The target, a bacterial winged helix-turn-helix domain-containing protein, posed a problem of mixed chemistry. Its helices placed small and hydrophobic residues beside acids and amides, so an antibody Fv had to cover nonpolar surface while satisfying polar groups close by.

Target sequence: MLTHIGITAGEIWQYLDQKESATLDELVRNIKKPRELVLMSLGWLSREGHVSVGDEHSNYVARLSSSSHA

Starting design: VH: QVQLQQPGAEVVKPGASVRLSCKASGYTFIIQFMNWVKQRPGQGLEWIGNIDFYSGKTNHNEKFKSKATLTADTSSSTAYMQLSSLTSDDSAVYYCARFDFKEPAFDYWGQGTTLTVSS VL: DVQMTQSPASLSVSVGETVTITCRASENIKNRLAWYQQKQGKSPQLLVYAASNLAAGVPSRFSGSGSGTQYSLKINSLQSEDFGSYYCQHAKLSSPTFGSGTKLEIK

The predicted pose of the binder on its target:
Amino acid sequence: MLTHIGITAGEIWQYLDQKESATLDELVRNIKKPRELVLMSLGWLSREGHVSVGDEHSNYVARLSSSSHA
Amino acid sequence: QVQLQQPGAEVVKPGASVRLSCKASGYTFIIQFMNWVKQRPGQGLEWIGNIDFYSGKTNHNEKFKSKATLTADTSSSTAYMQLSSLTSDDSAVYYCARFDFKEPAFDYWGQGTTLTVSS
Amino acid sequence: DVQMTQSPASLSVSVGETVTITCRASENIKNRLAWYQQKQGKSPQLLVYAASNLAAGVPSRFSGSGSGTQYSLKINSLQSEDFGSYYCQHAKLSSPTFGSGTKLEIK
Repeated sequence: MLTHIGITAGEIWQYLDQKESATLDELVRNIKKPRELVLMSLGWLSREGHVSVGDEHSNYVARLSSSSHA
Repeated sequence: QVQLQQPGAEVVKPGASVRLSCKASGYTFIIQFMNWVKQRPGQGLEWIGNIDFYSGKTNHNEKFKSKATLTADTSSSTAYMQLSSLTSDDSAVYYCARFDFKEPAFDYWGQGTTLTVSS
Repeated sequence: DVQMTQSPASLSVSVGETVTITCRASENIKNRLAWYQQKQGKSPQLLVYAASNLAAGVPSRFSGSGSGTQYSLKINSLQSEDFGSYYCQHAKLSSPTFGSGTKLEIK
């Protein structure tokens, strides 16, 4: 279980490095992992401060914690 | 606290291969990506590539794609870089460095391995 | 890949002076910019991340600023331990790129 969370966390990081933000649905579709595993990996990443997760109209949105707009 | 341990020096002959190591210890959270950086004497920093410790997937600077092979052993928290077909141009200091999205930046660096390619 | 143009290549300055090092990106890097200090014979150390945030333990005489394509590192009231080389970096997971470096020398 922890190894699967680690692999999925890495894929989430690589996706956000390129896209900066994503909805949960976008992550599940593009990473092609079970939704529950993506959620667990987002929870872990958020708890460690690597990403932030917001709720936008019943759709979770994940962002890199240090992202900014010019 | 995170420490990245690298051998101090390697001396090898032209045409050989060498495998450099970088061992991570003392972490309080998962180390995910390890980067490798080249610095020739008196010159700047050049990114070689990185590896995901869990998946084994890599990203490479196109310049080093055929020169450097990146691997990792998650159980020992050790990353490896193999440099092939060595020439004098490969003589440099090679650093490993952790990337962390929280900053984001290369927040911890190894001491570097000085590679000398000599006849 | 994003090119990072760093200037000046070197500076000769005295203790107590204020210096500014600049870094220009070939495209908008959205503050994904880090600064590193490398003292002679040592590995680089992180000074600034996300353009303006000081890394832990970095003295407040260092400050980063900028946005878009133009970024700066400022050192106020330079100390003897600040001499060495400084590098900017487009900080990202895929294809990060370093500036060419600035050597800060004692006058």

Residues were numbered sequentially along each chain, without an antibody numbering scheme. All structures and effects on binding were computed, not measured. Each mutant was built on, and compared with, the best design so far, called the working design.

## Mutant 1

Heavy-chain K to G at position 57 removed a salt bridge to target E11. It came with light-chain N to M at 28, which had no stable contact, and K to Q at 92, which grazed target D17. With these mutations, engagement was predicted to be impaired, and the starting design stayed. No reliable pose emerged. Losing two positive charges near target acids was a plausible cause, though neither was isolated.

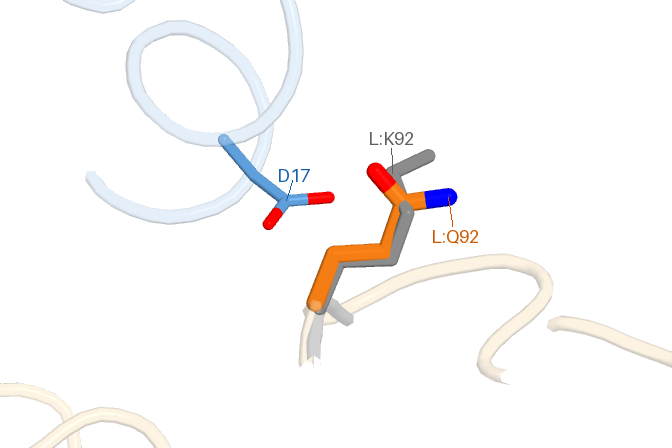
Light-chain K to Q at 92 near target D17, overlaid on the earlier pose, with the old side chain gray, the new orange and target residues blue. Here and below, any dashes link polar atoms that lie close in one sampled model; some don't hold up in repeat predictions, and the text doesn't count them.

## Mutant 2

Heavy-chain I to T at position 30 and E to D at 103 replaced residues that brushed target W44 and S66, respectively. Light-chain L to K at 93 replaced a leucine lying against target Q14 and D17. This mutant was predicted to bind far less strongly and was dropped. Its placement was uncertain, but lost hydrophobic surface may have contributed.

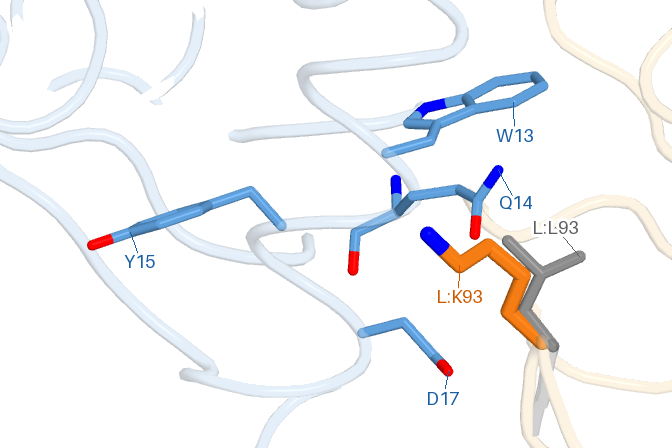
Light-chain L to K at 93, overlaid on the earlier pose, with target W13, Q14, Y15 and D17.

## Mutant 3

Heavy-chain F to M at position 101, in CDR-H3, removed a ring touching target W13, H50 and L64. For predicted binding it was a wash, and it was not adopted. The pose shifted and methionine retained only W13, suggesting that a flexible hydrophobe could stand in here.

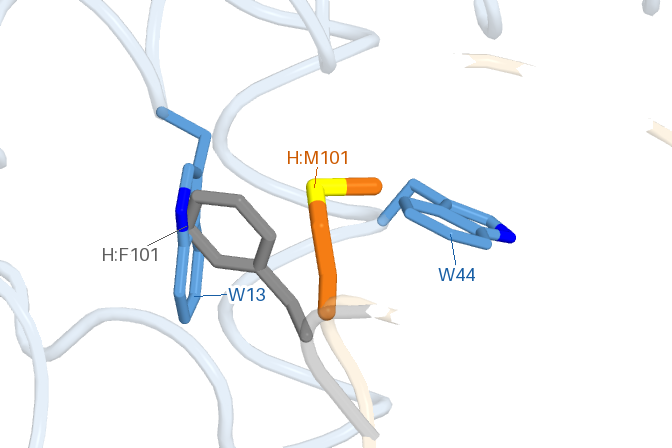
Heavy-chain F to M at 101 with target W13 and W44, the old binder overlaid on the new pose.

## Mutant 4

Heavy-chain D to F at position 52 and F to Y at 99 accompanied light-chain S to T at 94. The aspartate had skimmed target G10, the phenylalanine lacked stable contacts, and the serine's backbone hydrogen-bonded to target D17. Together the mutations improved predicted binding, giving a new working design.

In a shifted pose, F52 covered target I7, G10 and E11, and Y99 met target W13. T94 added a hydrogen bond to D17 and packed against it and target Q18. Exchanging an acid near E11 for a ring plausibly helped, since glycine leaves room for one to approach a helix, but the credit could not be divided.

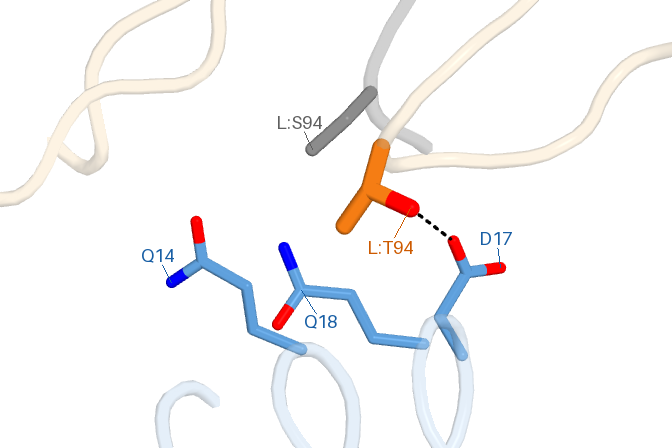
Light-chain S to T at 94 with target Q14, D17 and Q18.

## Mutant 5

Light-chain S to V at position 95 altered a CDR-L3 residue at the edge of target D17. Carrying it, the binder was impaired in predicted binding and was set aside. Valine found no lasting contact, while heavy-chain I30 and F33 lost packing, perhaps because the branched side chain disturbed its loop.

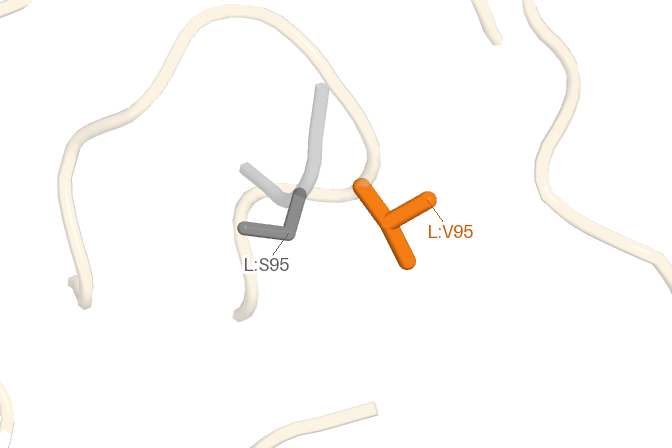
Light-chain S to V at 95, with no target residue close enough to draw.

## Mutant 6

Light-chain L to S at position 93 shortened a residue that now lay against target W13, Q14 and D17, its backbone hydrogen-bonding to D17. Modelled engagement was severely impaired, so leucine stayed. No dependable pose remained. Serine could offer the same backbone bond, so leucine's nonpolar bulk probably mattered, consistent with the lysine in mutant 2.

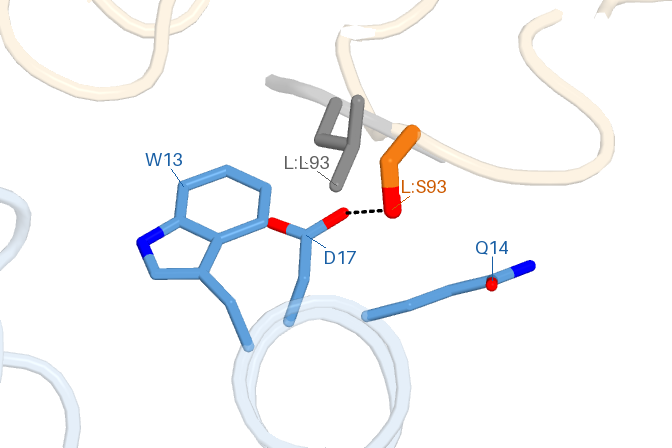
Light-chain L to S at 93 with target W13, Q14 and D17.

## Mutant 7

Heavy-chain Y to W at position 99 enlarged a ring resting on target W13. The mutant was predicted to bind more strongly and became the working design. Tryptophan kept the same partner, and its broader face may have covered it better. Elsewhere, light-chain K92 gained a hydrogen bond to the target D17 backbone, although light-chain K30 lost its salt bridge to target E20.

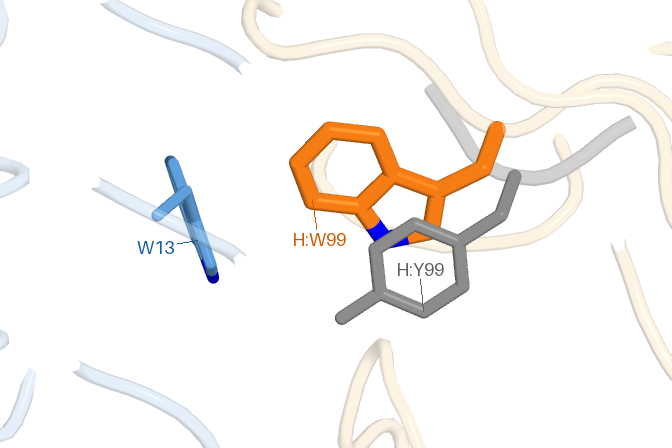
Heavy-chain Y to W at 99 with target W13.

## Mutant 8

Heavy-chain F to L at position 33 and Y to M at 54 removed rings touching target G10 and Q14, and target I7, respectively. Light-chain K to Y at 92 replaced the lysine bonded to target D17. The combination was a major setback for predicted binding and was discarded. Without a trustworthy pose, the contacts could not show which mutation was responsible.

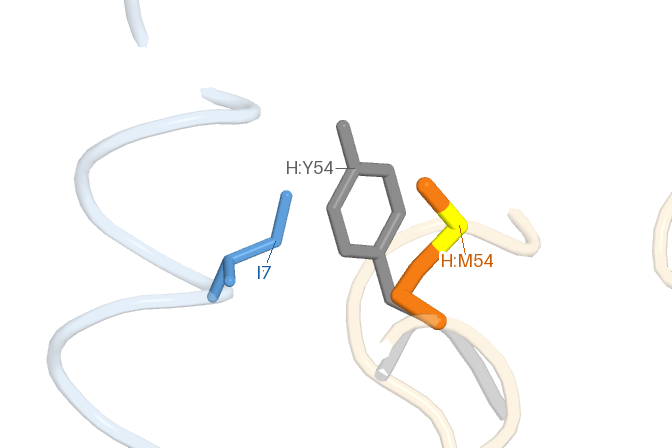
Heavy-chain Y to M at 54, overlaid on the earlier pose, with target I7.

## Mutant 9

Heavy-chain P to H at position 104 replaced a CDR-H3 proline touching target W13 and H50. It impaired predicted binding, and proline was retained. In a shifted pose, histidine touched W13 and target S67, while heavy-chain I31 left target G6 and F101 left target W44 and L45. In this background, the new contact apparently did not repay those losses.

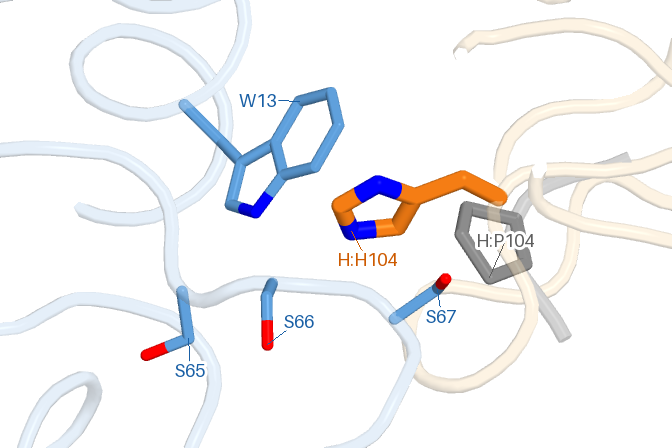
Heavy-chain P to H at 104 with target W13, S65, S66 and S67, the old binder overlaid on the new pose.

## Mutant 10

Heavy-chain P to Y at position 104 replaced the same proline. It came with heavy-chain N to R at 59, which had hydrogen-bonded to target Q14, and light-chain S to R at 52, which had grazed target H69. Carrying these, the binder was predicted to be weaker and was not kept. R59 bonded to target Q14 and Q18, Y104 to the target S65 backbone, and R52 to the target S68 backbone. These bonds seemingly failed to offset the same packing losses seen in mutant 9.

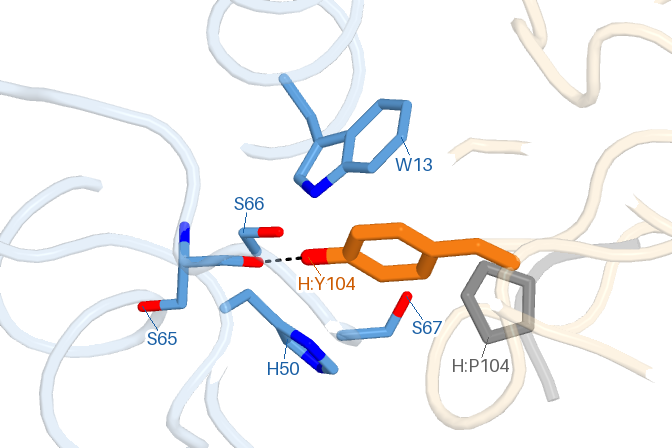
Heavy-chain P to Y at 104 with target W13, H50, S65, S66 and S67, the old binder overlaid on the new pose.

## Mutant 11

Light-chain K to E at position 92 reversed the charge of a residue packed and hydrogen-bonded against target D17. Predicted engagement fell sharply, so lysine stayed. The complex could not be placed reliably, plausibly because the two acids repelled. Mutants 1 and 8 had also removed this positive charge, alongside other mutations.

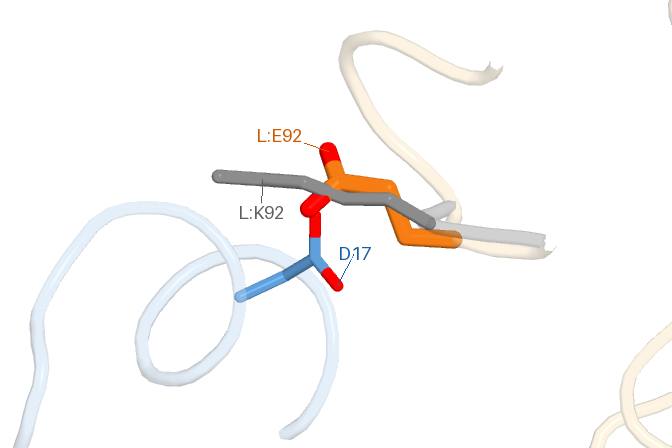
Light-chain K to E at 92, overlaid on the earlier pose, with target D17.

## Mutant 12

Heavy-chain F to I at position 52 removed the CDR-H2 ring covering target I7, G10 and E11. The mutant was expected to bind less strongly and was dropped. Isoleucine only brushed target Q14, suggesting that this patch needed a ring's reach and flatness as well as hydrophobicity.

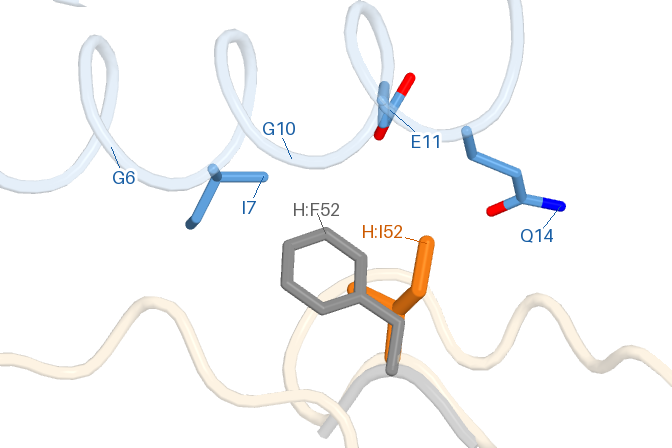
Heavy-chain F to I at 52 with target G6, I7, G10, E11 and Q14.

## Mutant 13

Three heavy-chain mutations came together: I to L at position 30, which had touched target T3 and I7; Y to L at 54, which had touched I7; and P to H at 104, which had touched target W13 and H50. They brought a large improvement in computed binding, and the mutant became the working design.

The pose shifted, placing L30 against target L2, G6 and W44, L54 against T3, G6 and I7, and H104 against W13 and S67. Since histidine alone had been unfavorable, the leucines' wider coverage of the target's first helix probably contributed, though neither was tested separately.

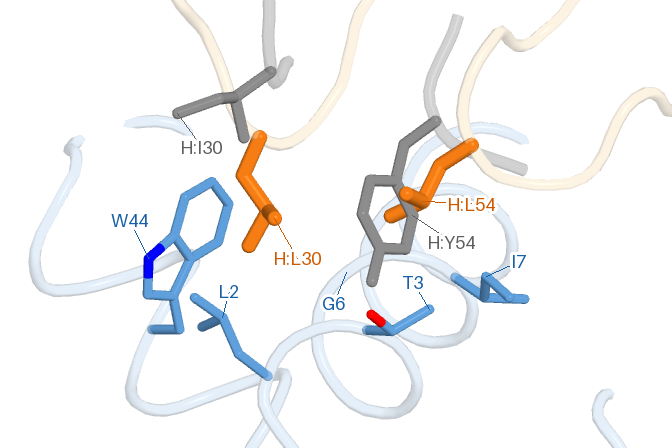
Heavy-chain I to L at 30 and Y to L at 54 with target L2, T3, G6, I7 and W44, the old binder overlaid on the new pose.

## Mutant 14

Heavy-chain D to N at position 100 neutralized a residue that had initially hydrogen-bonded to target H50 but now had no stable partner. It scarcely moved predicted binding, and aspartate stayed. Asparagine found no partner either, so the charge appeared unimportant.

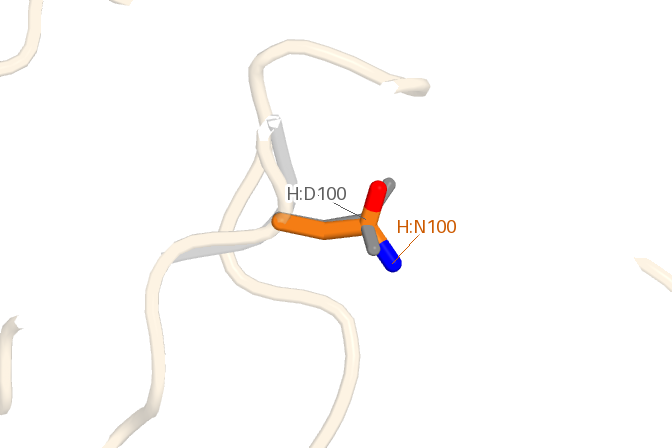
Heavy-chain D to N at 100, with no target residue close enough to draw.

## Mutant 15

Heavy-chain W to Y at position 99 restored the smaller ring beside target W13. Carrying it, the binder was greatly impaired in predicted binding, so tryptophan stayed. Tyrosine merely grazed W13 and target D17, and heavy-chain L30 and I31 each lost packing. As in mutant 7, the larger ring seemed to seat the binder better.

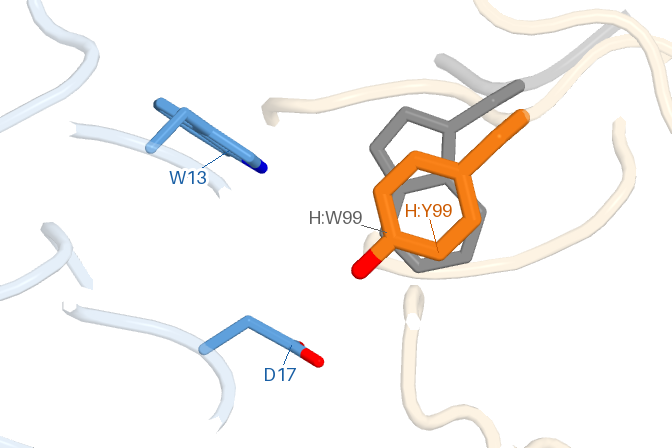
Heavy-chain W to Y at 99 with target W13 and D17.

## Mutant 16

Heavy-chain I to V at position 31, F to L at 101 and F to W at 106 were combined. I31 had touched target G6 and W44, F101 had touched target W13 and H50, and F106 lacked stable contacts. Engagement was predicted to be much weaker, and the mutant was discarded. V31 lost G6, L101 kept both partners, and W106 gained none. These modest changes did not explain so large a drop.

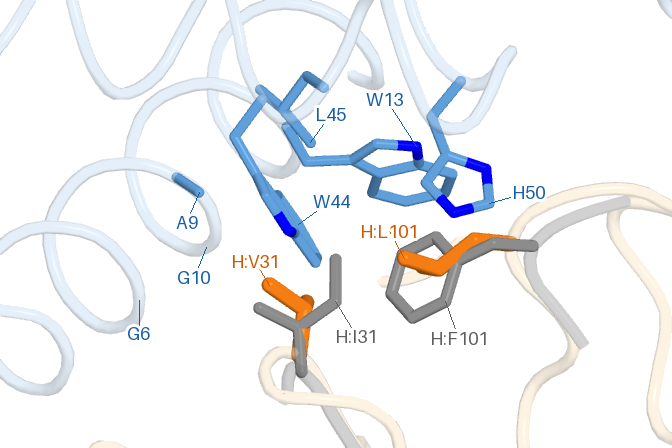
Heavy-chain I to V at 31 and F to L at 101 with target G6, A9, G10, W13, W44, L45 and H50.

## The final design and the site's preferences

Mutant 13 was the best overall, predicted to bind far better than the starting design, with a confidently modelled interface. It carried forward heavy-chain L30, F52, L54, W99 and H104, and light-chain T94.

Final design: VH: QVQLQQPGAEVVKPGASVRLSCKASGYTFLIQFMNWVKQRPGQGLEWIGNIFFLSGKTNHNEKFKSKATLTADTSSSTAYMQLSSLTSDDSAVYYCARWDFKEHAFDYWGQGTTLTVSS VL: DVQMTQSPASLSVSVGETVTITCRASENIKNRLAWYQQKQGKSPQLLVYAASNLAAGVPSRFSGSGSGTQYSLKINSLQSEDFGSYYCQHAKLTSPTFGSGTKLEIK

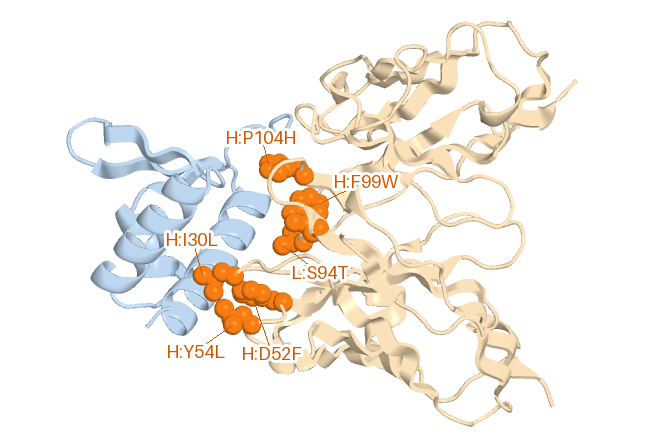
The final complex, with the target pale blue, the binder pale orange and side chains differing from the start as orange spheres.

The predictions favored hydrophobic cover along the target's first helix. Aliphatic heavy-chain residues at 30, 31 and 54 together covered target L2, T3, G6, I7 and nearby W44, while phenylalanine at 52 covered I7 and G10. Target W13 was best served by tryptophan at heavy-chain 99, supported by a hydrophobe at heavy-chain 101 and leucine at light-chain 93. Around this core, target acids met basic or hydrogen-bonding partners: heavy-chain K57 for E11, light-chain K30 for E20, and light-chain R32, K92 and T94 for D17.

The predictions disfavored smaller side chains at heavy-chain 52 and 99, and a polar residue at light-chain 93, an acid at 92 or valine at 95. Replacing the proline at heavy-chain 104 was favorable only in company with the two new leucines.